# Mutations at the interface of a nanobody with VPS13D

An arginine set between an asparagine and a proline in a loop is the most distinctive residue of this site on human intermembrane lipid transfer protein VPS13D. The binder is a 125-residue nanobody whose starting form has no confidently predicted position on the target. All structures and changes in binding described here are computed, and none has been measured.

Target sequence: LKIFISAPYWLINKTGLPLIFRQDNAKTDAAGQFEEHELARSLSPLLFCYADKEQPNLCTMRIGRGIHPEGMPGWCQGFSLDGGSGVRALKVIQQGNRPGLIYNIGIDVKKGRGRYIDTCMVIFAPRYLLDNKSSHKLAFAQREFARGQGTANPEGYISTLPGSSVVFHWPRNDYDQLLCVRLMDVPNCIWSGGFEVNKNNSFHINMRDTLGKCFFLRVEITLRGATYRISFSDTDQLPPPFRIDNFSKVPVVFTQHGVAEPRLRTEVKPMTSLDYAWDEPTL

Starting nanobody sequence: EVQLVESGGGLVQPGGSLRLSCAASGFTFSSYWMSWVRQAPGKGLEWVANIKQDGSEKYYVDSVKGRFTISRDNAKKSLYLQMNSLRAEDTAVYYCARETFKYSPYGFSYEYDHRGQGTLVTVSS

This is the structural model for those sequences.
């Protein structure tokens, strides 16, 4: 006679962050979560079950204290381990109720197979990955922080070298979740218009220098498991969606409808052509 | 070069009031959150309050809530701290600090990248 004991859930932490789990509104953390082992646990699955029968079958999580010893990590809104993909914002409150740090964690649920059919694998990963497949060094910012040229504004942007990728978390939940991008290796390049990253999409993004010259990147956004991979690539093999041909002997000036900013006007010289993509992709 | 110059400190009796000022230069003042921090004799730095770039959000350490008011004037590039109902435990050197943040492997962190030389506030009978 053999007795087999298994947990209904395997919680798999691929975020690179120490995560602590518990049943939502339970008085104790899930078993096996010791603070001195936080980093080791981030490398191994946690076997989890709902032990408190008086509480709903919802899970919650927080950042472990080891990476923010002076912060107060908060528990996120409860989520079902039996649901599909999702996202949660994990907050760490800084002193004095100042705006906290935010981590956007994607959740992907996969049903077990074979002998594990009664087990769900729940994968936690960073929600956003910025993948620079272009030939340029790129800077990224939430639109509210996308200000000025180059590195003069130290708040709220992150950069990547060509061929590199980086995890992204929204600095603020109370600002629009629109991303801006800028070429760092083009003098006087100004931030792009803001675009959404929370759904699958493909488009070109337009950036300009201070003289109004357009530069383009191809953006591909794909949900892969728990993570939106946001890929940026050069446009040599996939040109922008519009080409404006001026067959007249006079210059032609145009602008995107609804965009009043004078620097976003486009001039097409006589008997020339230029490529174009929208300056403000959300309009 | 970034400069922050505090003024307005002094000796005051318990229950009294002081208004601290900080003159900023060498950077775009209106682009930064600004903070007041303090250091009591023999103690470490304590964050007191901060204020958003446009002044629309303000935060305070619990021990000063309801007594201190932070404000800013972006046209004058100035930061202020109105301190009322002062207590002996408020005795400290008060510093004006510029906030910034940067990304780390674990997200981002708030930091003070510049502060002034401070102004002494003494609350004593």
């Amino acid at each position: 006679l053999k007795i087999f004991i298994s947990a209904p859930y395997w919680l798999i932490n691929k975020t690179g962050l120490p995560l602590i789990f518990r049943q939502d509104n339970a008085k104790t953390d899930a078993a096996g979560q010791f603070e001195e082992h936080e980093l080791a646990r981030s490398l191994s699955p946690l076997l989890f079950c709902y032990a408190d029968k008086e509480q709903p079958n919802l899970c919650t999580m927080r950042i472990g204290r080891g990476i923010h010893p002076e912060g107060m990590p908060g528990w996120c809104q409860g989520f079902s381990l039996d649901g599909g993909s999702g996202v949660r914002a994990l907050k760490v409150i800084q002193q004095g109720n100042r705006p906290g740090l935010i981590y956007n964690i994607g959740i992907d649920v996969k049903k077990g197979r074979g002998r594990y059919i009664d087990t769900c694998m729940v994968i936690f990963a960073p929600r956003y990955l910025l993948d620079n497949k272009s030939s340029h060094k790129l800077a990224f910012a939430q639109r509210e922080f996308a200000r000025g040229q180059g590195t003069a504004n130290p708040e709220g942007y992150i950069s990547t070298l060509p061929g590199s990728s980086v995890v992204f978390h929204w600095p603020r939940n109370d600002y629009d979740q629109l991303l801006c991008v800028r070429l760092m290796d083009v003098p006087n390049c100004i931030w792009s218009g803001g675009f959404e990253v929370n759904k699958n999409n493909s488009f070109h993004i337009n950036m300009r220098d201070t003289l109004g010259k357009c530069f383009f990147l191809r953006v591909e956004i794909t949900l892969r498991g728990a993570t939106y991979r946001i890929s940026f690539s050069d446009t040599d093999q996939l040109p922008p969606p519009f080409r404006i041909d001026n067959f007249s002997k006079v210059p032609v000036v145009f602008t995107q409808h609804g965009v009043a900013e004078p620097r976003l006007r486009t001039e097409v010289k006589p008997m020339t052509s230029l490529d174009y993509a929208w300056d403000e992709p959300t309009l | 070069e970034v400069q922050l110059v505090e003024s307005g400190g002094g000796l005051v009796q318990p229950g009294g009031s002081l208004r601290l000022s900080c003159a900023a230069s060498g950077f775009t003042f209106s682009s930064y959150w600004m903070s007041w921090v303090r250091q009591a004799p023999g103690k470490g730095l304590e964050w007191v309050a901060n204020i958003k770039q446009d002044g629309s959000e303000k935060y305070y350490v619990d021990s000063v809530k309801g007594r201190f008011t932070i404000s800013r004037d972006n046209a004058k590039k100035s930061l202020y701290l109105q301190m009322n109902s002062l207590r002996a435990e408020d005795t400290a050197v008060y510093y004006c600090a510029r906030e910034t943040f940067k990304y780390s492997p674990y997200g981002f962190s708030y930091e003070y990248d510049h502060r002034g030389q401070g102004t002494l506030v003494t609350v004593s009978s």

Numbering runs sequentially along each chain and follows no antibody scheme. Each trial mutates the best design so far, called the reference.

## 1. F101I/Y106W

The F101I/Y106W variant is predicted to bind as poorly as the starting design. Both mutations lie in CDR3, where a β-branched side chain replaces a phenyl ring and an indole replaces a phenol. Neither design docks convincingly, so there are no contacts to compare, and the starting design remains the reference.

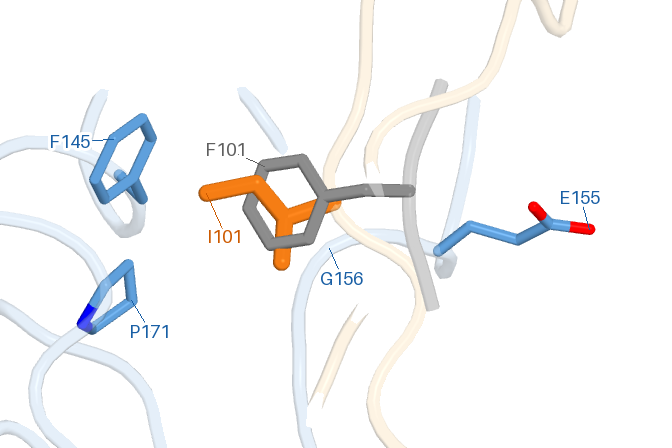
F101I is shown with target Phe145, Glu155, Gly156 and Pro171, with the old side chain gray, the new one orange and target residues blue. The close-ups each come from a single predicted structure, whose polar contacts are dashed; the discussion ignores those that don't recur across predictions.

## 2. N50T/Y106W

Per the model, N50T/Y106W probably boosts affinity for the target. The nanobody now takes a defined position, with Thr50 in CDR2 grazing target Arg98. Binder Trp106 rests against target Leu17, and its backbone hydrogen-bonds to target Tyr103. An indole suits a nonpolar neighbor such as leucine, but the same tryptophan brought no gain alongside F101I, and neither mutation can be credited alone. Both are carried forward.

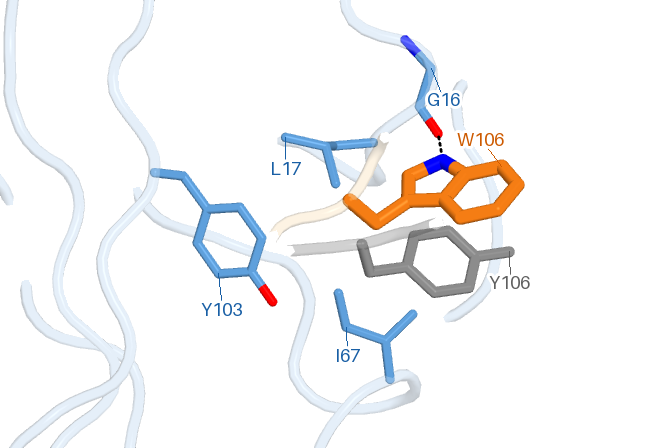
Y106W is shown with target Gly16, Leu17, Ile67 and Tyr103.

## 3. E57Y/E99Y

The model output for E57Y/E99Y is impaired binding. In the reference, Glu57 in CDR2 forms a salt bridge with target Arg172 and a hydrogen bond with target Tyr175, while Glu99 in CDR3 pairs with target Arg98. The variant cannot be placed reliably, plausibly because neutral tyrosines cannot balance the charge of these arginines. Both glutamates stay.

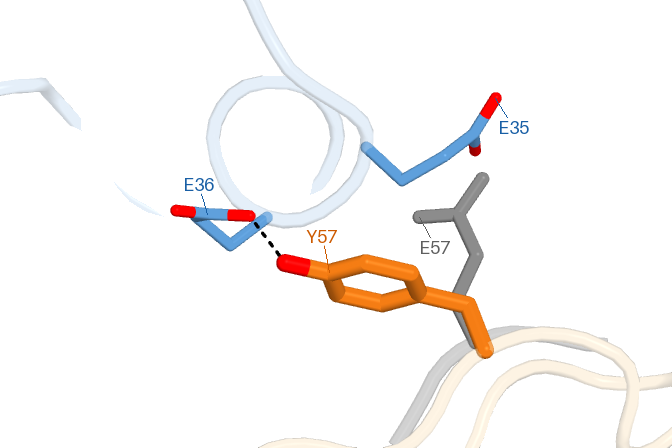
E57Y is shown with target Glu35 and Glu36, with the old binder laid onto the new pose.

## 4. Y32H/S109T/Y110W

Y32H/S109T/Y110W leaves the predicted hold on the target about as it was. In CDR3, Thr109 lies against target Leu101, which serine only brushed, while the ring at position 110 moves from that leucine to target Pro99. In CDR1, position 32 exchanges a faint contact with target Glu155 for one with Ala152. Gains and losses may cancel, and the reference stands.

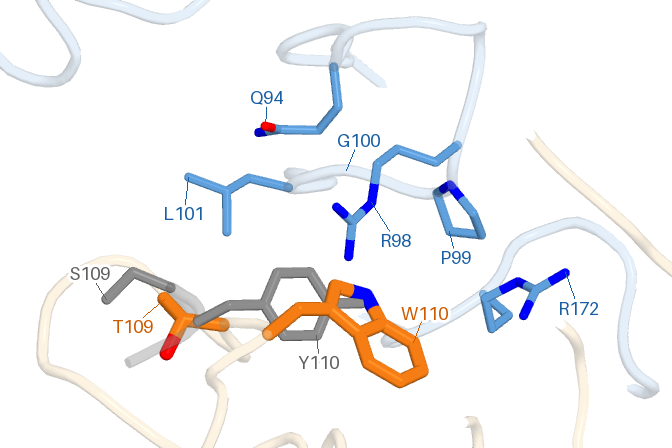
Y110W and S109T are shown with target Gln94, Arg98, Pro99 and Leu101.

## 5. P105T/W106A

With P105T/W106A, predicted binding holds steady. Neither residue at CDR3 position 105 engages the target persistently. Ala106 gives up the contact with target Leu17 but keeps the backbone hydrogen bond to target Tyr103, which suggests that a large ring is dispensable here.

Elsewhere, binder Tyr32 and Thr100 gain contacts with target Glu155 and Pro154, respectively. Binder Lys52 loses its salt bridge to target Glu144, and binder Glu57 its bonds to Arg172 and Tyr175. The mutations are not kept.

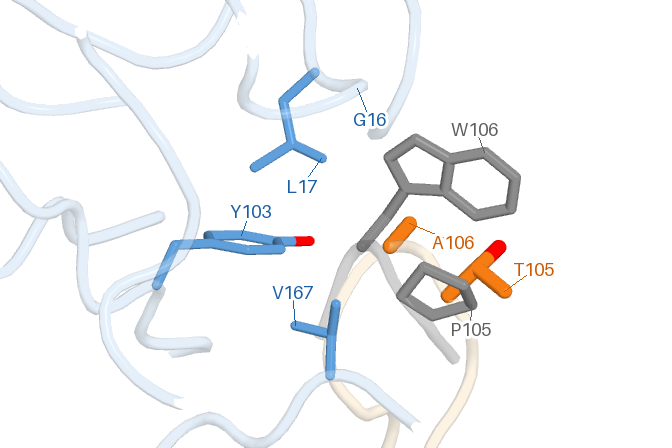
W106A and P105T are shown with target Gly16, Leu17, Tyr103 and Val167.

## 6. F101L/S109T

Computationally, the binder carrying F101L/S109T binds more favorably than the reference. Binder Leu101 keeps the contact that phenylalanine made with target Phe145 and also settles against target Gly156, forming a hydrogen bond between the backbones. The smaller side chain may let the main chains approach. Thr109 only skims target His68 and Leu101.

Binder Trp33 gains a hydrogen bond to target Glu155. Binder Tyr103 shifts from target Tyr157 and Phe168 to Val166 and bonds to the backbone of Val167. The double mutant becomes the reference.

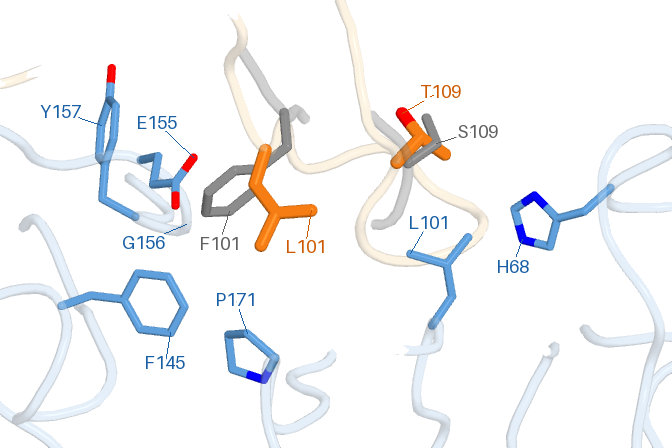
F101L and S109T are shown with target His68, Leu101, Phe145 and Gly156.

## 7. W106H/F108Y

In the prediction, the W106H/F108Y variant may well bind as tightly as the reference. His106 retains target Ile67 and the backbone bond to target Tyr103 but loses Leu17. In CDR3, Tyr108 keeps target Gly156 and Pro171 as neighbors, adds Ile158 and hydrogen-bonds to the Gly156 backbone.

Binder Ser31, Trp33 and Thr50 also gain contacts, but binder Glu57 parts from target Tyr175 and binder Leu101 from target Phe145. These exchanges appear to balance, and the reference is unchanged.

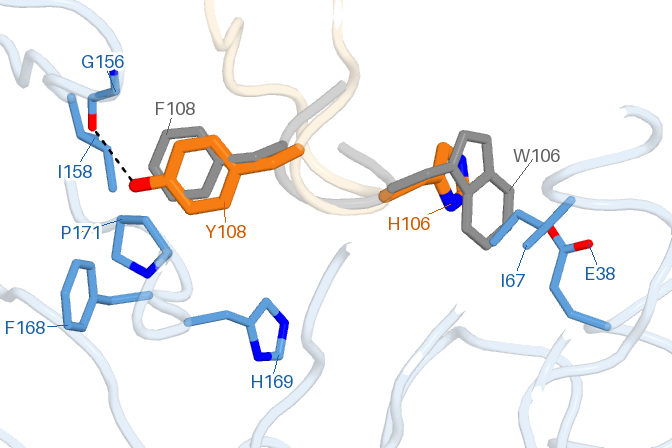
F108Y and W106H are shown with target Ile67, Gly156, Ile158 and Pro171.

## 8. F108Y/T109S

According to the model, F108Y/T109S probably lowers affinity. The nanobody docks differently: Tyr108 leaves target Gly156 and Pro171 for target Leu17, Tyr103 and Val167, and hydrogen-bonds to the backbones of Thr15 and Val167. Ser109 loses the light contacts made by threonine. Tyr108 was tolerated in trial 7 and Ser109 was present in earlier docked designs, so the contacts do not single out a cause. Neither mutation is kept.

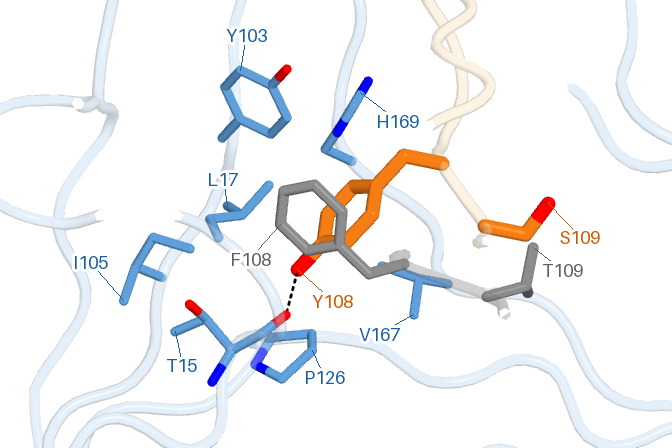
F108Y and T109S are shown with target Thr15, Leu17, Tyr103 and Val167, with the old binder laid onto the new pose.

## 9. Y32H/T109Y/Y110W

For Y32H/T109Y/Y110W, the model reports severely impaired binding. In the reference, binder Tyr110 lies against target Gln94, Arg98 and Leu101 and hydrogen-bonds to the Pro99 backbone. Thr109 touches the target lightly, and Tyr32 has no lasting contact. The variant has no dependable placement. Since His32 and Trp110 were tolerated with Thr109 in trial 4, a bulky Tyr109 beside the indole may crowd the loop, although the backgrounds also differ at position 101. The reference stands.

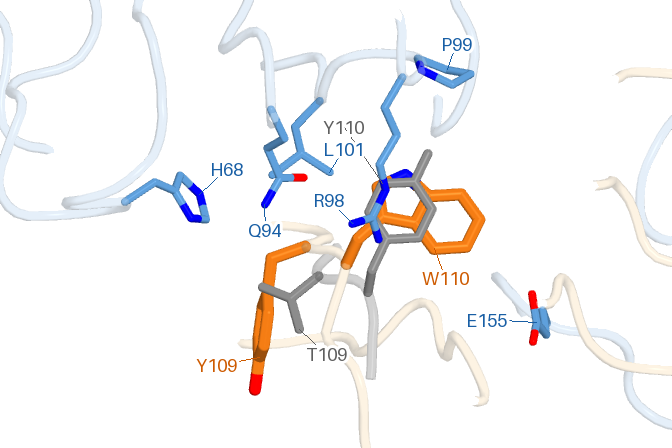
Y110W and T109Y are shown with target His68, Gln94, Arg98, Pro99 and Leu101.

## 10. T50N/L101I

T50N/L101I leaves the modelled hold on the target far looser. The reference has Thr50 just reaching target Arg98 and binder Leu101 seated on target Phe145 and Gly156, whereas the variant finds no convincing position. Isoleucine branches next to the main chain and could hinder the backbone bond to Gly156. However, it is paired with Asn50 both here and in trial 1, so their effects cannot be separated. Both mutations are discarded.

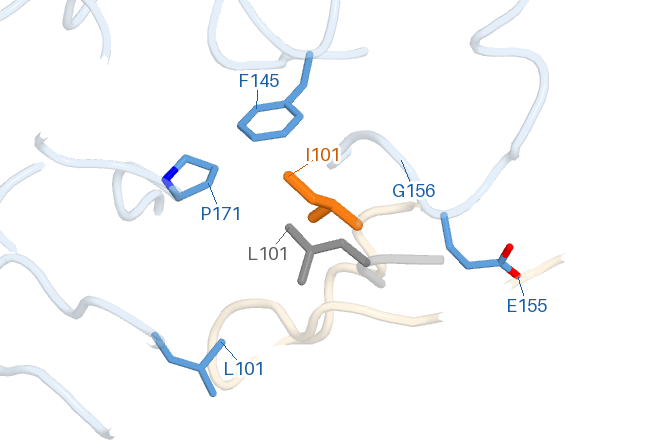
L101I is shown with target Leu101, Phe145, Glu155, Gly156 and Pro171.

## 11. Q53Y/W106Y

With Q53Y/W106Y, predicted binding improves over the reference. Gln53 in CDR2 had no stable partner, but Tyr53 hydrogen-bonds to both the side chain and the backbone of target Glu144 and lies against target Arg147. Tyrosine suits such a spot, offering a hydroxyl to the acid and a flat ring to the arginine.

Tyr106, the starting residue, preserves the contacts of tryptophan with target Leu17, Ile67 and Tyr103. Position 53 is therefore the likelier source of the gain, though it is not tested alone. This variant becomes the reference.

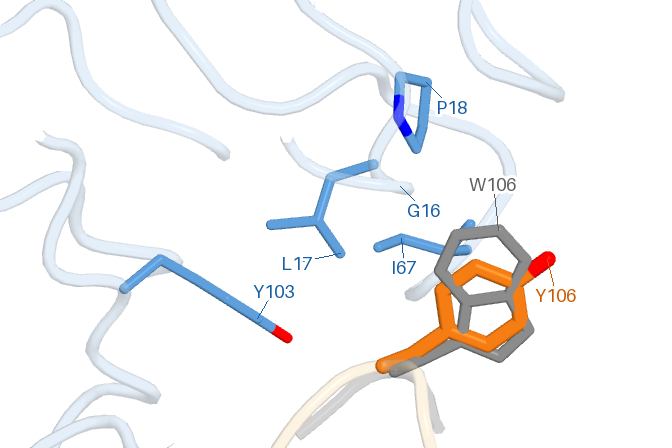
W106Y is shown with target Gly16, Leu17, Pro18, Ile67 and Tyr103.

## 12. S35H/Y53Q/Y106W

Computationally, the binder carrying S35H/Y53Q/Y106W binds far less favorably than the reference. The tyrosine that engaged target Glu144 and Arg147 is gone, and the nanobody no longer docks with confidence. The variant differs from the docked design of trial 6 only by S35H, which implicates this CDR1 mutation. Ser35 has no persistent target contact, so the larger histidine may act by disturbing the nanobody's own loops. The reference is retained.

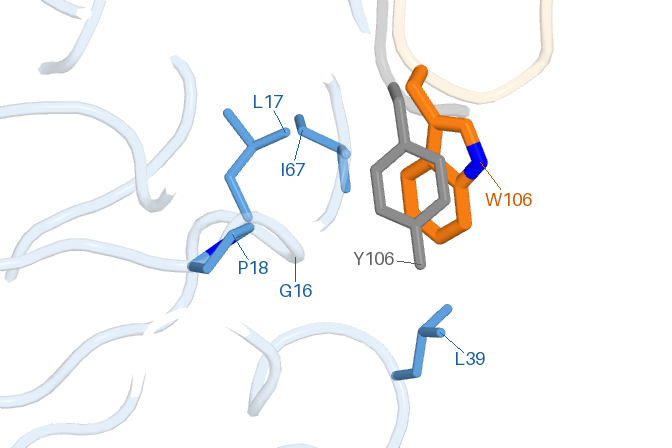
Y106W is shown with target Gly16, Leu17, Pro18, Leu39 and Ile67.

## 13. Y32H/K102T/Y110W

The Y32H/K102T/Y110W variant is expected to bind much less tightly than the reference. Binder Tyr32 rested on target Pro154, whereas His32 merely grazes Glu155. Trp110 meets target Phe145 in place of Arg98 and Leu101, and the hydrogen bond to the Pro99 backbone is lost. CDR3 position 102 makes no lasting contact in either form, so any effect there is probably indirect.

Binder Trp33 and Lys65 also release target Glu155 and Gly96, and binder Asp54 comes close to the like-charged target Glu144. Added packing by binder Tyr53 and Thr109 apparently does not compensate, and the mutations are dropped.

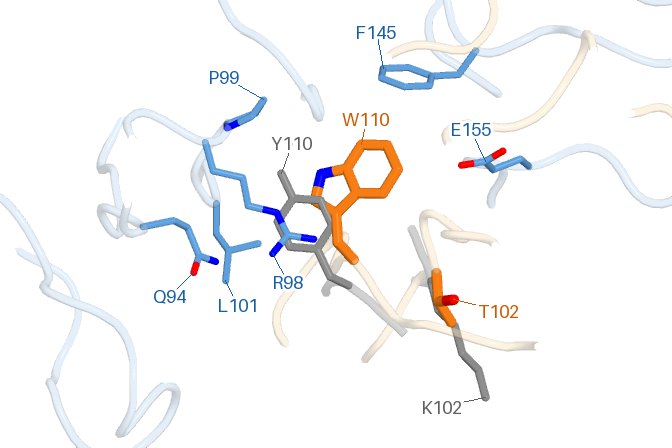
Y110W and K102T are shown with target Arg98, Pro99, Leu101, Phe145 and Glu155.

## 14. Y32H/Y53Q/Y106W

Per the model, Y32H/Y53Q/Y106W probably reduces affinity. Gln53 loses the hydrogen bonds to target Glu144 and scarcely reaches Arg147, while His32 again leaves target Pro154. Trp106 keeps target Leu17 and Tyr103 but not Ile67, and binder Phe108 loses target Tyr157. The result is consistent with a useful role for Tyr53 without isolating it. The reference stands.

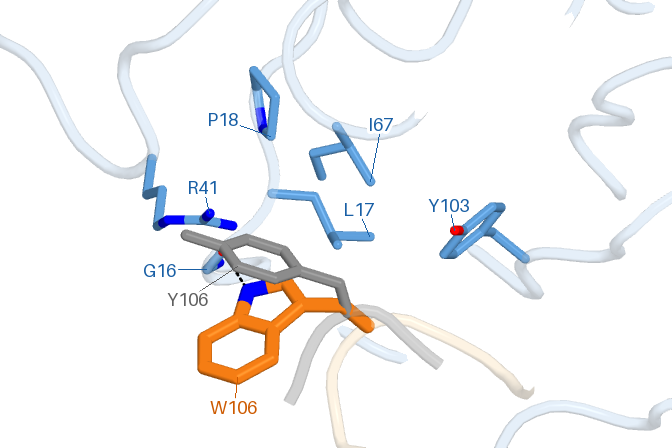
Y106W is shown with target Leu17, Pro18, Arg41, Ile67 and Tyr103.

## The final design and what the target favors

The best design is that of trial 11, which carries N50T/Q53Y/F101L/S109T relative to the start. It is predicted to bind far better than the starting nanobody, and its interface is modelled with moderate confidence.

Final nanobody sequence: EVQLVESGGGLVQPGGSLRLSCAASGFTFSSYWMSWVRQAPGKGLEWVATIKYDGSEKYYVDSVKGRFTISRDNAKKSLYLQMNSLRAEDTAVYYCARETLKYSPYGFTYEYDHRGQGTLVTVSS

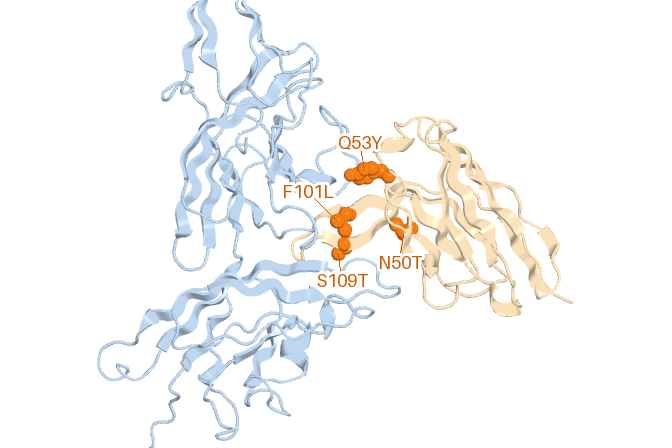
The final complex is shown with the target pale blue, the binder pale orange and the side chains that differ from the start as orange spheres.

The predictions favor complementary charges: binder Glu99 opposite target Arg98, Glu57 opposite target Arg172, and Lys52 opposite target Glu144. Around these pairs they favor hydrogen-bonding side chains, with binder Thr50 at Arg98, Tyr53 at Glu144 and Trp33 at Glu155. Binder Trp47 and Tyr59 add aromatic packing along the Arg98 loop, and Tyr32 covers target Pro154.

In CDR3, the preferred pattern combines nonpolar packing with hydrogen bonds to the target backbone. Leucine at binder position 101 meets Phe145 and Gly156, tyrosine at 103 bonds to Val167, and tyrosine at 110 bonds to Pro99. An aromatic ring at 108 lies against Gly156 and Pro171. Position 106 appears permissive, probably because it bonds through its main chain.

The predictions disfavor replacing both glutamates with tyrosine, placing histidine at 35, and pairing Asn50 with Ile101 or Tyr108 with Ser109. They also argue against combining Y32H/Y110W with either T109Y or K102T. Most of these warnings apply to combinations, since the mutations were not tried singly.